# Changing a nanobody against a flavin-dependent oxidoreductase

The target was an LLM class flavin-dependent oxidoreductase from Mycobacteriales, and the sequence used may represent a single domain of it.

Target sequence: MAKTSTGLRFPAKVGVWWNSEPWPIREAQAIAKDIEAMGFGSLFMPEGGGKDALIESAAFLAATDRLVVGTGIANIHFRIPLPAETGARTLAALYLGRFVLGLGVSHAPTWSRCSKVRTASR

Starting nanobody (VHH, 116 residues): QVQLQESGGGLVQAGGSLRLSCAASGNIDSSYLVGWYRQAPGKEREFVAGIYGDIIKYADSVKGRFTISRDNAKNTVYLQMNSLKPEDTAVYYCAALHFGENGRYWGQGTQVTVSS

Structure prediction before any mutation:
Amino acid sequence: MAKTSTGLRFPAKVGVWWNSEPWPIREAQAIAKDIEAMGFGSLFMPEGGGKDALIESAAFLAATDRLVVGTGIANIHFRIPLPAETGARTLAALYLGRFVLGLGVSHAPTWSRCSKVRTASR
Amino acid sequence: QVQLQESGGGLVQAGGSLRLSCAASGNIDSSYLVGWYRQAPGKEREFVAGIYGDIIKYADSVKGRFTISRDNAKNTVYLQMNSLKPEDTAVYYCAALHFGENGRYWGQGTQVTVSS
């Protein structure tokens, strides 16, 4: 896990990409807590239409203490730019240094290790 | 589709050792996050140790005393528990998660009792 130029601080070197969309949200929150307990620094999820990626990110952030949560990726076709930007800024303000907005139209298998995305900072 | 079975629990005196096994009916390999959890009477289930690929983590309360390991050929994850304390008394569960699947698999648990 690397620090970004936006001042994000990842608690550990390794993160997880996980397709959480099929999971009931309460169970997904329990898994996010376990991911944090295992010492992973981050959790990224896709957005394919099963859940809203920003709302799910908020739920994961609320269930954890230090985990960095991000979209890998939020689908650009699901929101016009203003709600995407304001939603990301709201999460960044609520969970300082713990939210990363990744935007795109598809998922890449190496997303968590290879991409720098628009990030929130403290 | 994966069934997990813990074994190796029992009664042991403080300072003793036990080795727990979590045997899987299906293939569990390094792509599974496998964890040991424990639950003492009246308490919430707590994380003890986990293994995912080359990553191994322990709860602070067991670090230095417990060792988790994986034998992929046997589809088995072990928890070696040394220097056991009465506070380690609990039902121990293993759980396996593949991030591409829609559920976490749990074993039925094995009792560990540490007498003073």

The site on the target combined a helix (A30, I31, D34, I35, A37 and M38), a strand (V16 and W18) and loop residues (V14, N19, P22, W23, G39 and F40). It was largely hydrophobic, with D34 as its only charged side chain. Residues are numbered sequentially along each chain, without an antibody numbering scheme.

In the starting nanobody, framework residues Y37 and F47 lay against the target helix, CDR1 and CDR2 covered target M38 and F40, and CDR3 reached the helix, the strand and the loop bearing target W23. All structures and effects on binding described here were computed, and none was measured. Each variant was made from the parent sequence, meaning the best design up to that point.

1. G50F and N102V were made in the starting nanobody, where G50 in CDR2 grazed target M38 and N102 in CDR3 rested on target P22. The pair was predicted to be deleterious, and the parent sequence was kept. The variant could not be placed on the target with confidence, so there were no new contacts to interpret. Added bulk at position 50 or the loss of a polar amide at 102 could have been responsible.

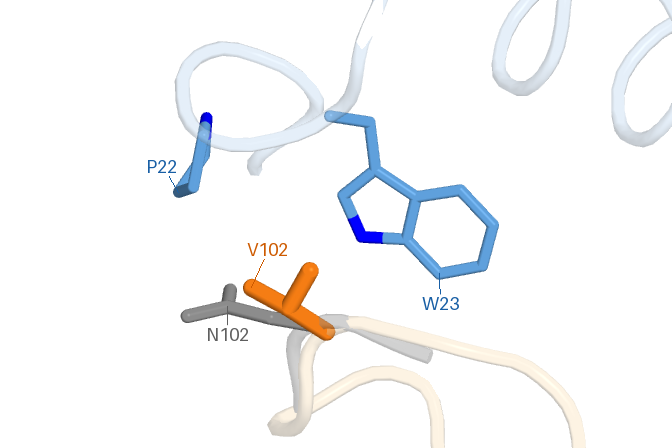
Binder change N102V near target P22 and W23, with the old side chain in gray, the new one in orange and target residues in blue. Throughout, dashed lines are the polar contacts of just the one model drawn; some don't hold up in repeat predictions, and the text doesn't count them.

2. L33D, Y52V and G103L altered all three CDRs. Binder L33 had lain against target M38 and binder Y52 against target F40, while G103 only brushed target W23. The calculation strongly disfavored this variant, and it was dropped. No reliable binding arrangement emerged. Burying an aspartate against methionine would be costly, and valine offers less packing surface than tyrosine, so either change may have undermined a hydrophobic contact.

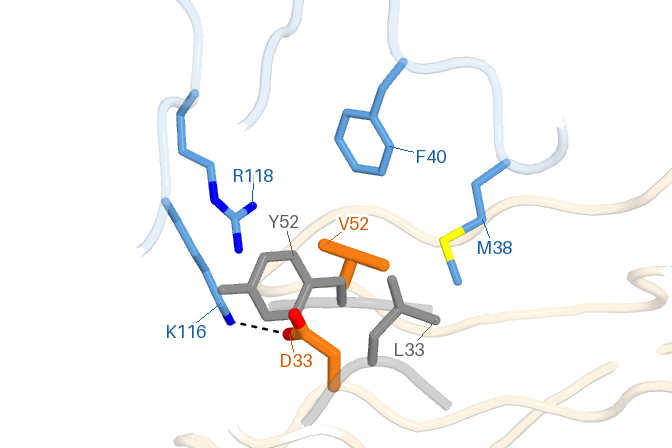
Binder changes Y52V and L33D, with target M38, F40, K116 and R118.

3. I55R and K57R put two arginines into CDR2, where I55 had contacted target F40 and K57 had contacted target M38. Together they were predicted to boost binding greatly, and the variant became the parent sequence. Binder R55 packed against target M38 and F40 and hydrogen-bonded to the M38 backbone, while binder R57 lay across target A37 and M38. Arginine can pack with its long stem while donating hydrogen bonds from its tip, which probably suited the end of a helix, where backbone carbonyls often lack partners. The contributions of the two changes were not separated.

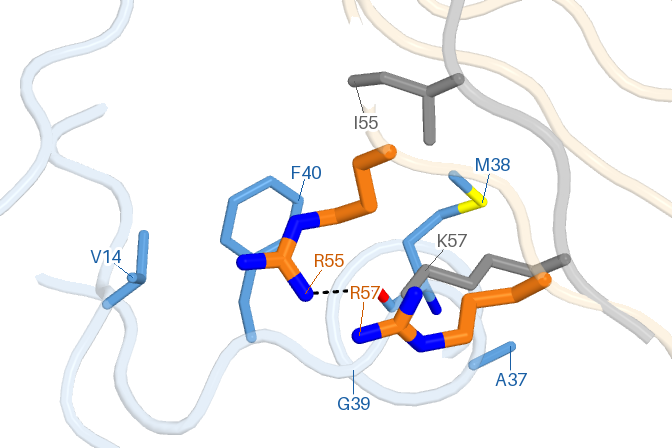
Binder changes I55R and K57R, with target V14, A37, M38, G39 and F40.

4. F99R and G103Y were both in CDR3. Binder F99 had sat among target V16, W18, I35 and V117, whereas G103 made only marginal contact with target W23. This combination was predicted to be very harmful and was not kept. Its position on the target was uncertain. A likely cause was the exchange of an aromatic ring for a charge in nonpolar surroundings, although the new tyrosine may also have contributed.

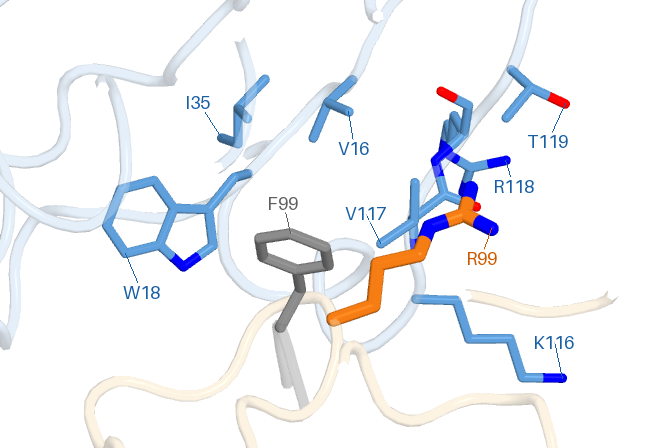
Binder change F99R, overlaid on the parent's pose, with target V16, W18, I35, K116, V117, R118 and T119.

5. R55T and R104Y replaced two binder arginines. R55 had hydrogen-bonded to the backbone of target M38 and packed against M38 and F40; R104 had touched target W23 and I31 and formed a salt bridge with target D34. Binding was predicted to diminish sharply, so the parent sequence stood. The calculation gave no dependable complex. Threonine lacks arginine's reach and tyrosine lacks its charge, so two polar anchors may have been lost at once.

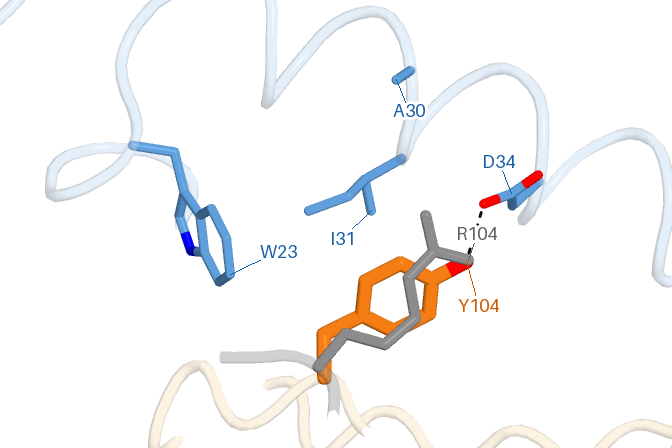
Binder change R104Y, with target W23, A30, I31 and D34.

6. L97F and H98S changed neighboring CDR3 residues. L97 had packed against target W23 and I31, and H98 had scarcely reached target S115. The pair was predicted to be beneficial, and both changes were carried forward. Binder F97 kept the leucine's partners, while S98 lightly touched target W23. The larger, flat ring plausibly fitted that hydrophobic surface more fully, though this variant alone could not exclude a role for the serine.

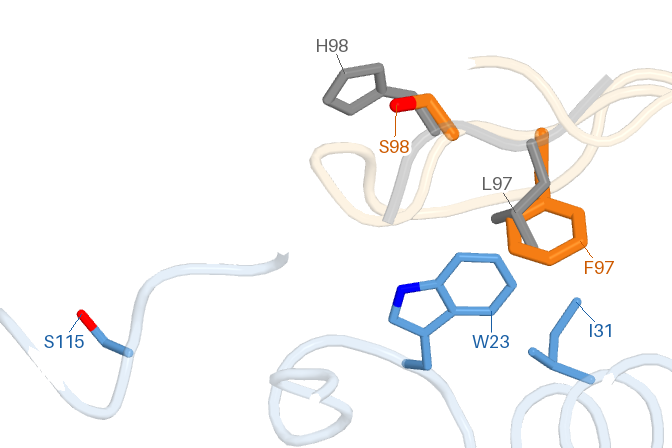
Binder changes L97F and H98S, with target W23, I31 and S115.

7. G50A, I51R and Y52F covered three consecutive CDR2 positions. G50 and I51 had each skimmed target M38, and Y52 had leaned on target F40. The variant was predicted to be highly deleterious and was set aside. Without a trustworthy model of the complex, the cause remained unclear. Position 51 usually points into a nanobody's core, so arginine there might have disturbed the loop, but the added methyl at 50 or the missing hydroxyl at 52 could also have mattered.

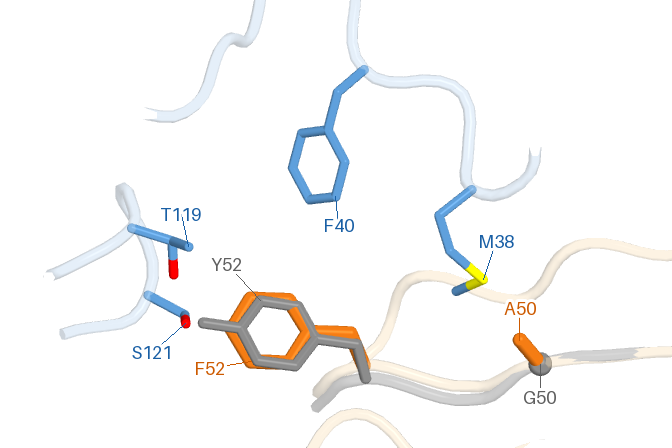
Binder changes Y52F and G50A, overlaid on the parent's pose, with target M38, F40, T119 and S121.

8. Y52T, N102I and R104S came together. In the parent sequence, Y52 contacted target F40, N102 contacted target P22, and R104 lay on target I31 while pairing with target D34. These changes were heavily disfavored by the calculation, and none was retained. No convincing placement was found. Losing an aromatic contact and the salt bridge together would be a reasonable explanation, with the isoleucine's share unknown.

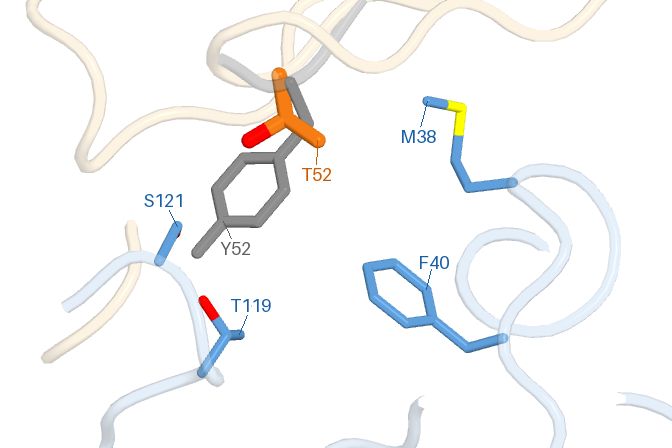
Binder change Y52T, overlaid on the parent's pose, with target M38, F40, T119 and S121.

9. D54E, G100E and G103K changed binder positions with little direct contact: D54 and G100 had no consistent partner, and G103 just reached target W23. The set was predicted to be helpful and became the new parent sequence. The new side chains touched the target no more than the old residues had, but contacts shifted elsewhere in CDR3. Binder F97 gained packing against target W18, and binder N102 left target P22 to form hydrogen bonds with target W18 and the backbone of target N19. Binder E101 lost its backbone hydrogen bond to target W23. The benefit therefore seemed indirect, perhaps arising from a different loop shape.

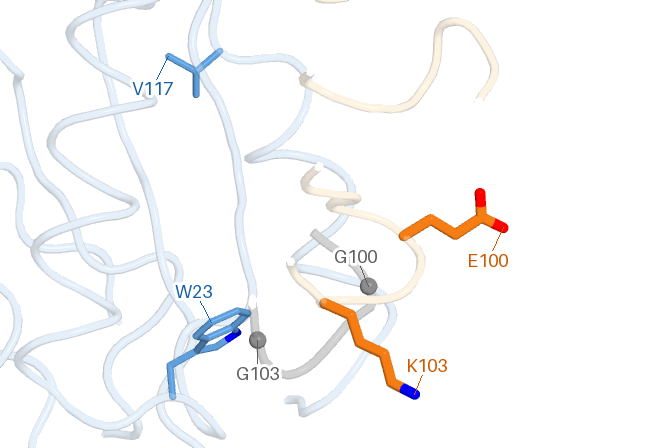
Binder changes G100E and G103K, with target W23 and V117.

10. S98H and E100G restored two starting residues in CDR3, where neither S98 nor E100 had a persistent target contact. The double reversion was predicted to be neutral, and the parent sequence kept S98 and E100. The restored residues also lacked steady contacts. Unless the two effects cancelled, this suggested that the earlier gains owed more to L97F in variant 6, and to D54E, G103K or both in variant 9.

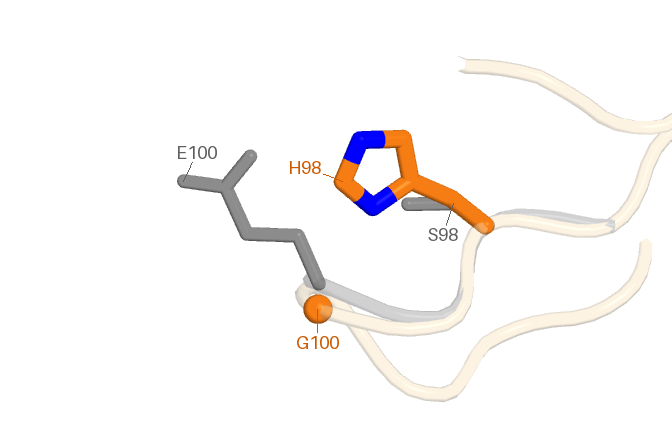
Binder changes E100G and S98H, with no target residue near enough to be drawn.

11. G50V and F97R replaced a binder glycine at the edge of target M38 and a binder ring that lay against target W18, W23 and I31. The calculation predicted them to be severely harmful, and they were discarded. It settled on no clear binding mode. A charged group was probably a poor match for that hydrophobic cluster, and the branched valine may have added strain in CDR2.

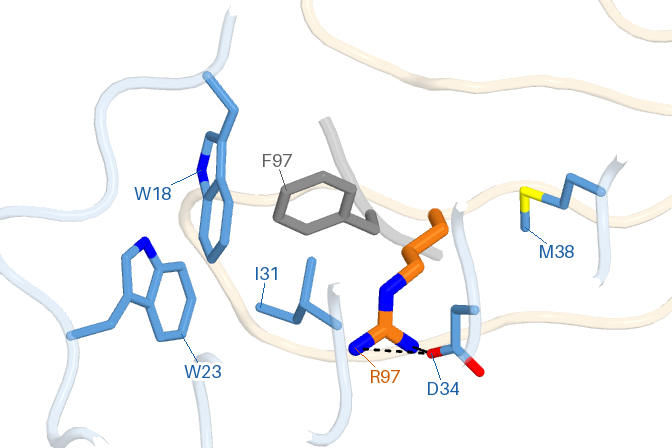
Binder change F97R, with target W18, W23, I31, D34 and M38.

12. I51L and F97I kept both binder positions hydrophobic. I51 had made glancing contact with target M38, and F97 had spanned target W18, W23 and I31. The variant was predicted to diminish binding and was not adopted. Binder L51 touched the target as lightly as before, but I97 contacted target I31 and D34 and neither tryptophan. Binder F99 lost target V16, and binder N102 returned to target P22, giving up its hydrogen bonds to W18 and N19. A ring at position 97 thus appeared to help seat the rest of CDR3, although I51L was not tested alone.

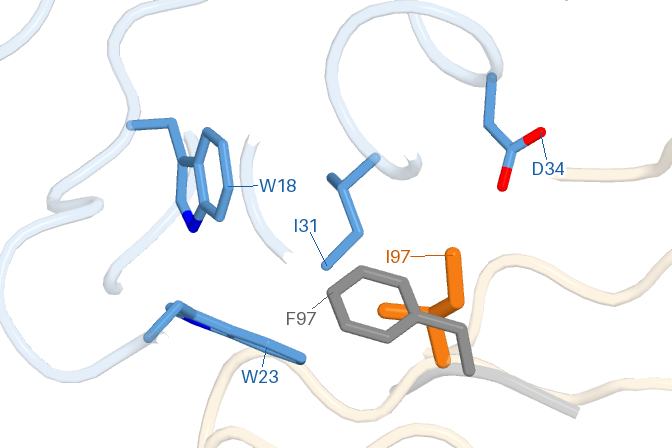
Binder change F97I, with target W18, W23, I31 and D34.

13. G50F, I51L and R55V all fell in CDR2. G50 and I51 had only grazed target M38, whereas R55 by now hydrogen-bonded to the backbones of target M38 and G39 and packed against M38 and F40. This variant was strongly disfavored by the calculation, leaving the parent sequence in place. The nanobody shifted on the target: its F50 pressed against target A37 and M38, its F47 lost M38, its V55 hardly reached M38 and its L51 had no steady contact. The new ring may have displaced the framework just as the arginine's hydrogen bonds were removed.

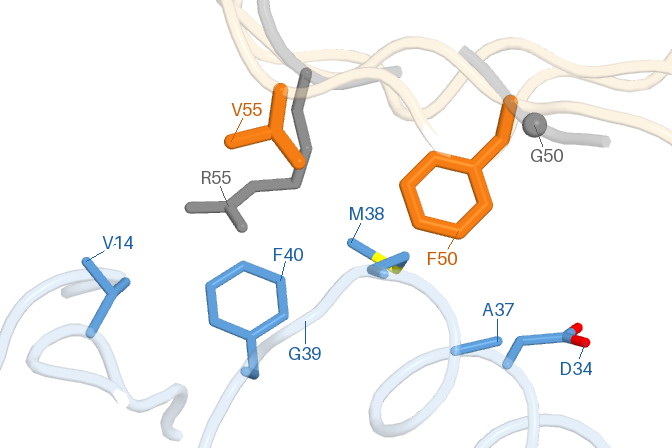
Binder changes R55V and G50F, with target V14, D34, A37, M38, G39 and F40.

14. R55L and R57Y exchanged both CDR2 arginines. Each had lain against target M38, and R55 had also contacted target F40 and the backbones of M38 and G39. The effect was predicted to be highly deleterious, and the arginines stayed. Binder L55 instead met target V14, while binder Y57 covered target A37, M38 and G39. Both replacements found surfaces to pack against, which suggested that packing alone could not make up for the lost hydrogen bonds or positive charge.

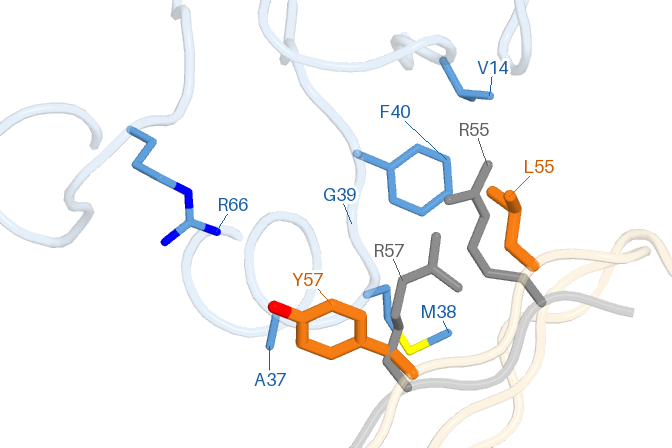
Binder changes R57Y and R55L, with target V14, A37, M38, G39, F40 and R66.

15. L33I, R55E and F99Y altered three binder contacts. L33 had rested on target M38, R55 had engaged target M38, G39 and F40, and F99 had nestled among target V16, W18 and I35. Predicted binding was greatly diminished, and the variant was dropped. Its contacts could not be assigned reliably. Glutamate cannot donate hydrogen bonds to backbone carbonyls, and tyrosine would bring a hydroxyl into a nonpolar patch, so either might explain the loss, as might the altered branching at position 33.

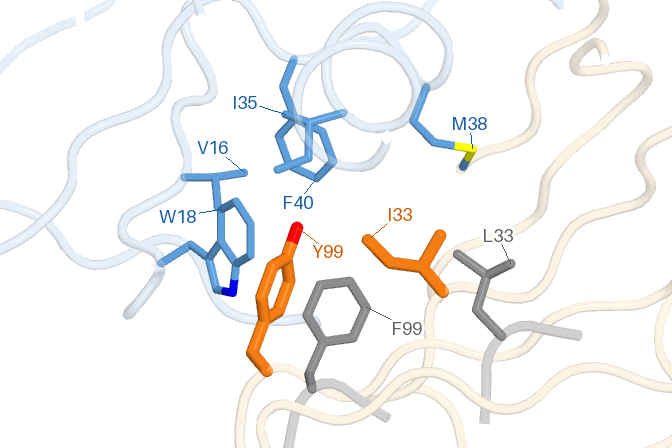
Binder changes F99Y and L33I, with target V16, W18, I35, M38 and F40.

16. I51L was paired with N102R. Binder I51 had brushed target M38, while binder N102 had packed against target W23 and hydrogen-bonded to target W18, W23 and the N19 backbone. The pair was predicted to be harmful and was not carried forward. Binder L51 kept its faint contact, but R102 lay on target P22 without those hydrogen bonds. Binder F97 lost target W18, and binder E101 regained its backbone bond to target W23, recalling the arrangement before variant 9. Asparagine's short amide probably fitted a geometry that arginine could not, though I51L may have shared the cost.

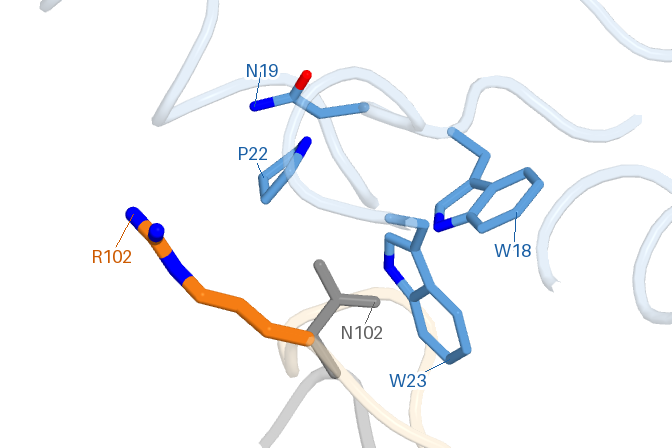
Binder change N102R, with target W18, N19, P22 and W23.

The best design overall was variant 9, which carried D54E, I55R, K57R, L97F, H98S, G100E and G103K. The calculation strongly favored it over the starting nanobody and predicted its interface with confidence.

Final sequence: QVQLQESGGGLVQAGGSLRLSCAASGNIDSSYLVGWYRQAPGKEREFVAGIYGERIRYADSVKGRFTISRDNAKNTVYLQMNSLKPEDTAVYYCAAFSFEENKRYWGQGTQVTVSS

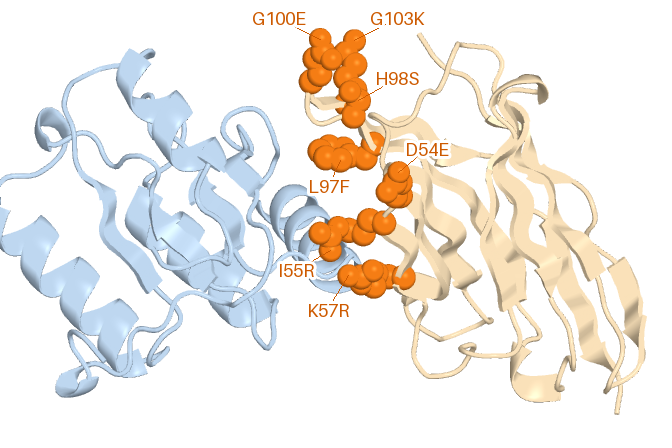
The whole final complex, with the target in pale blue, the binder in pale orange and side chains that differ from the start as orange spheres.

For this target, the predictions favored hydrophobic packing supported by a few well-placed polar groups. In the binder's CDR3, that meant phenylalanine at 97 against target W18, W23 and I31, and phenylalanine at 99 against target V16, W18 and I35. Binder L33, F47, Y52 and R57 covered the patch formed by target A37, M38 and F40. The favored polar groups on the binder were a long hydrogen-bond donor, R55, for the backbone at the end of the target helix; a short amide, N102, for the target tryptophans and N19 backbone; and R104 and Y37, which gave target D34 a salt bridge and a hydrogen bond, respectively. Binder positions 98 and 100 appeared tolerant of the residues tried.

The predictions disfavored variants that put charge at binder positions 33, 97 or 99, enlarged G50, or replaced I51, Y52, R55, N102 or R104. Because every variant combined changes, these are cautions drawn from groups of changes, and the cost of any single one remains an inference.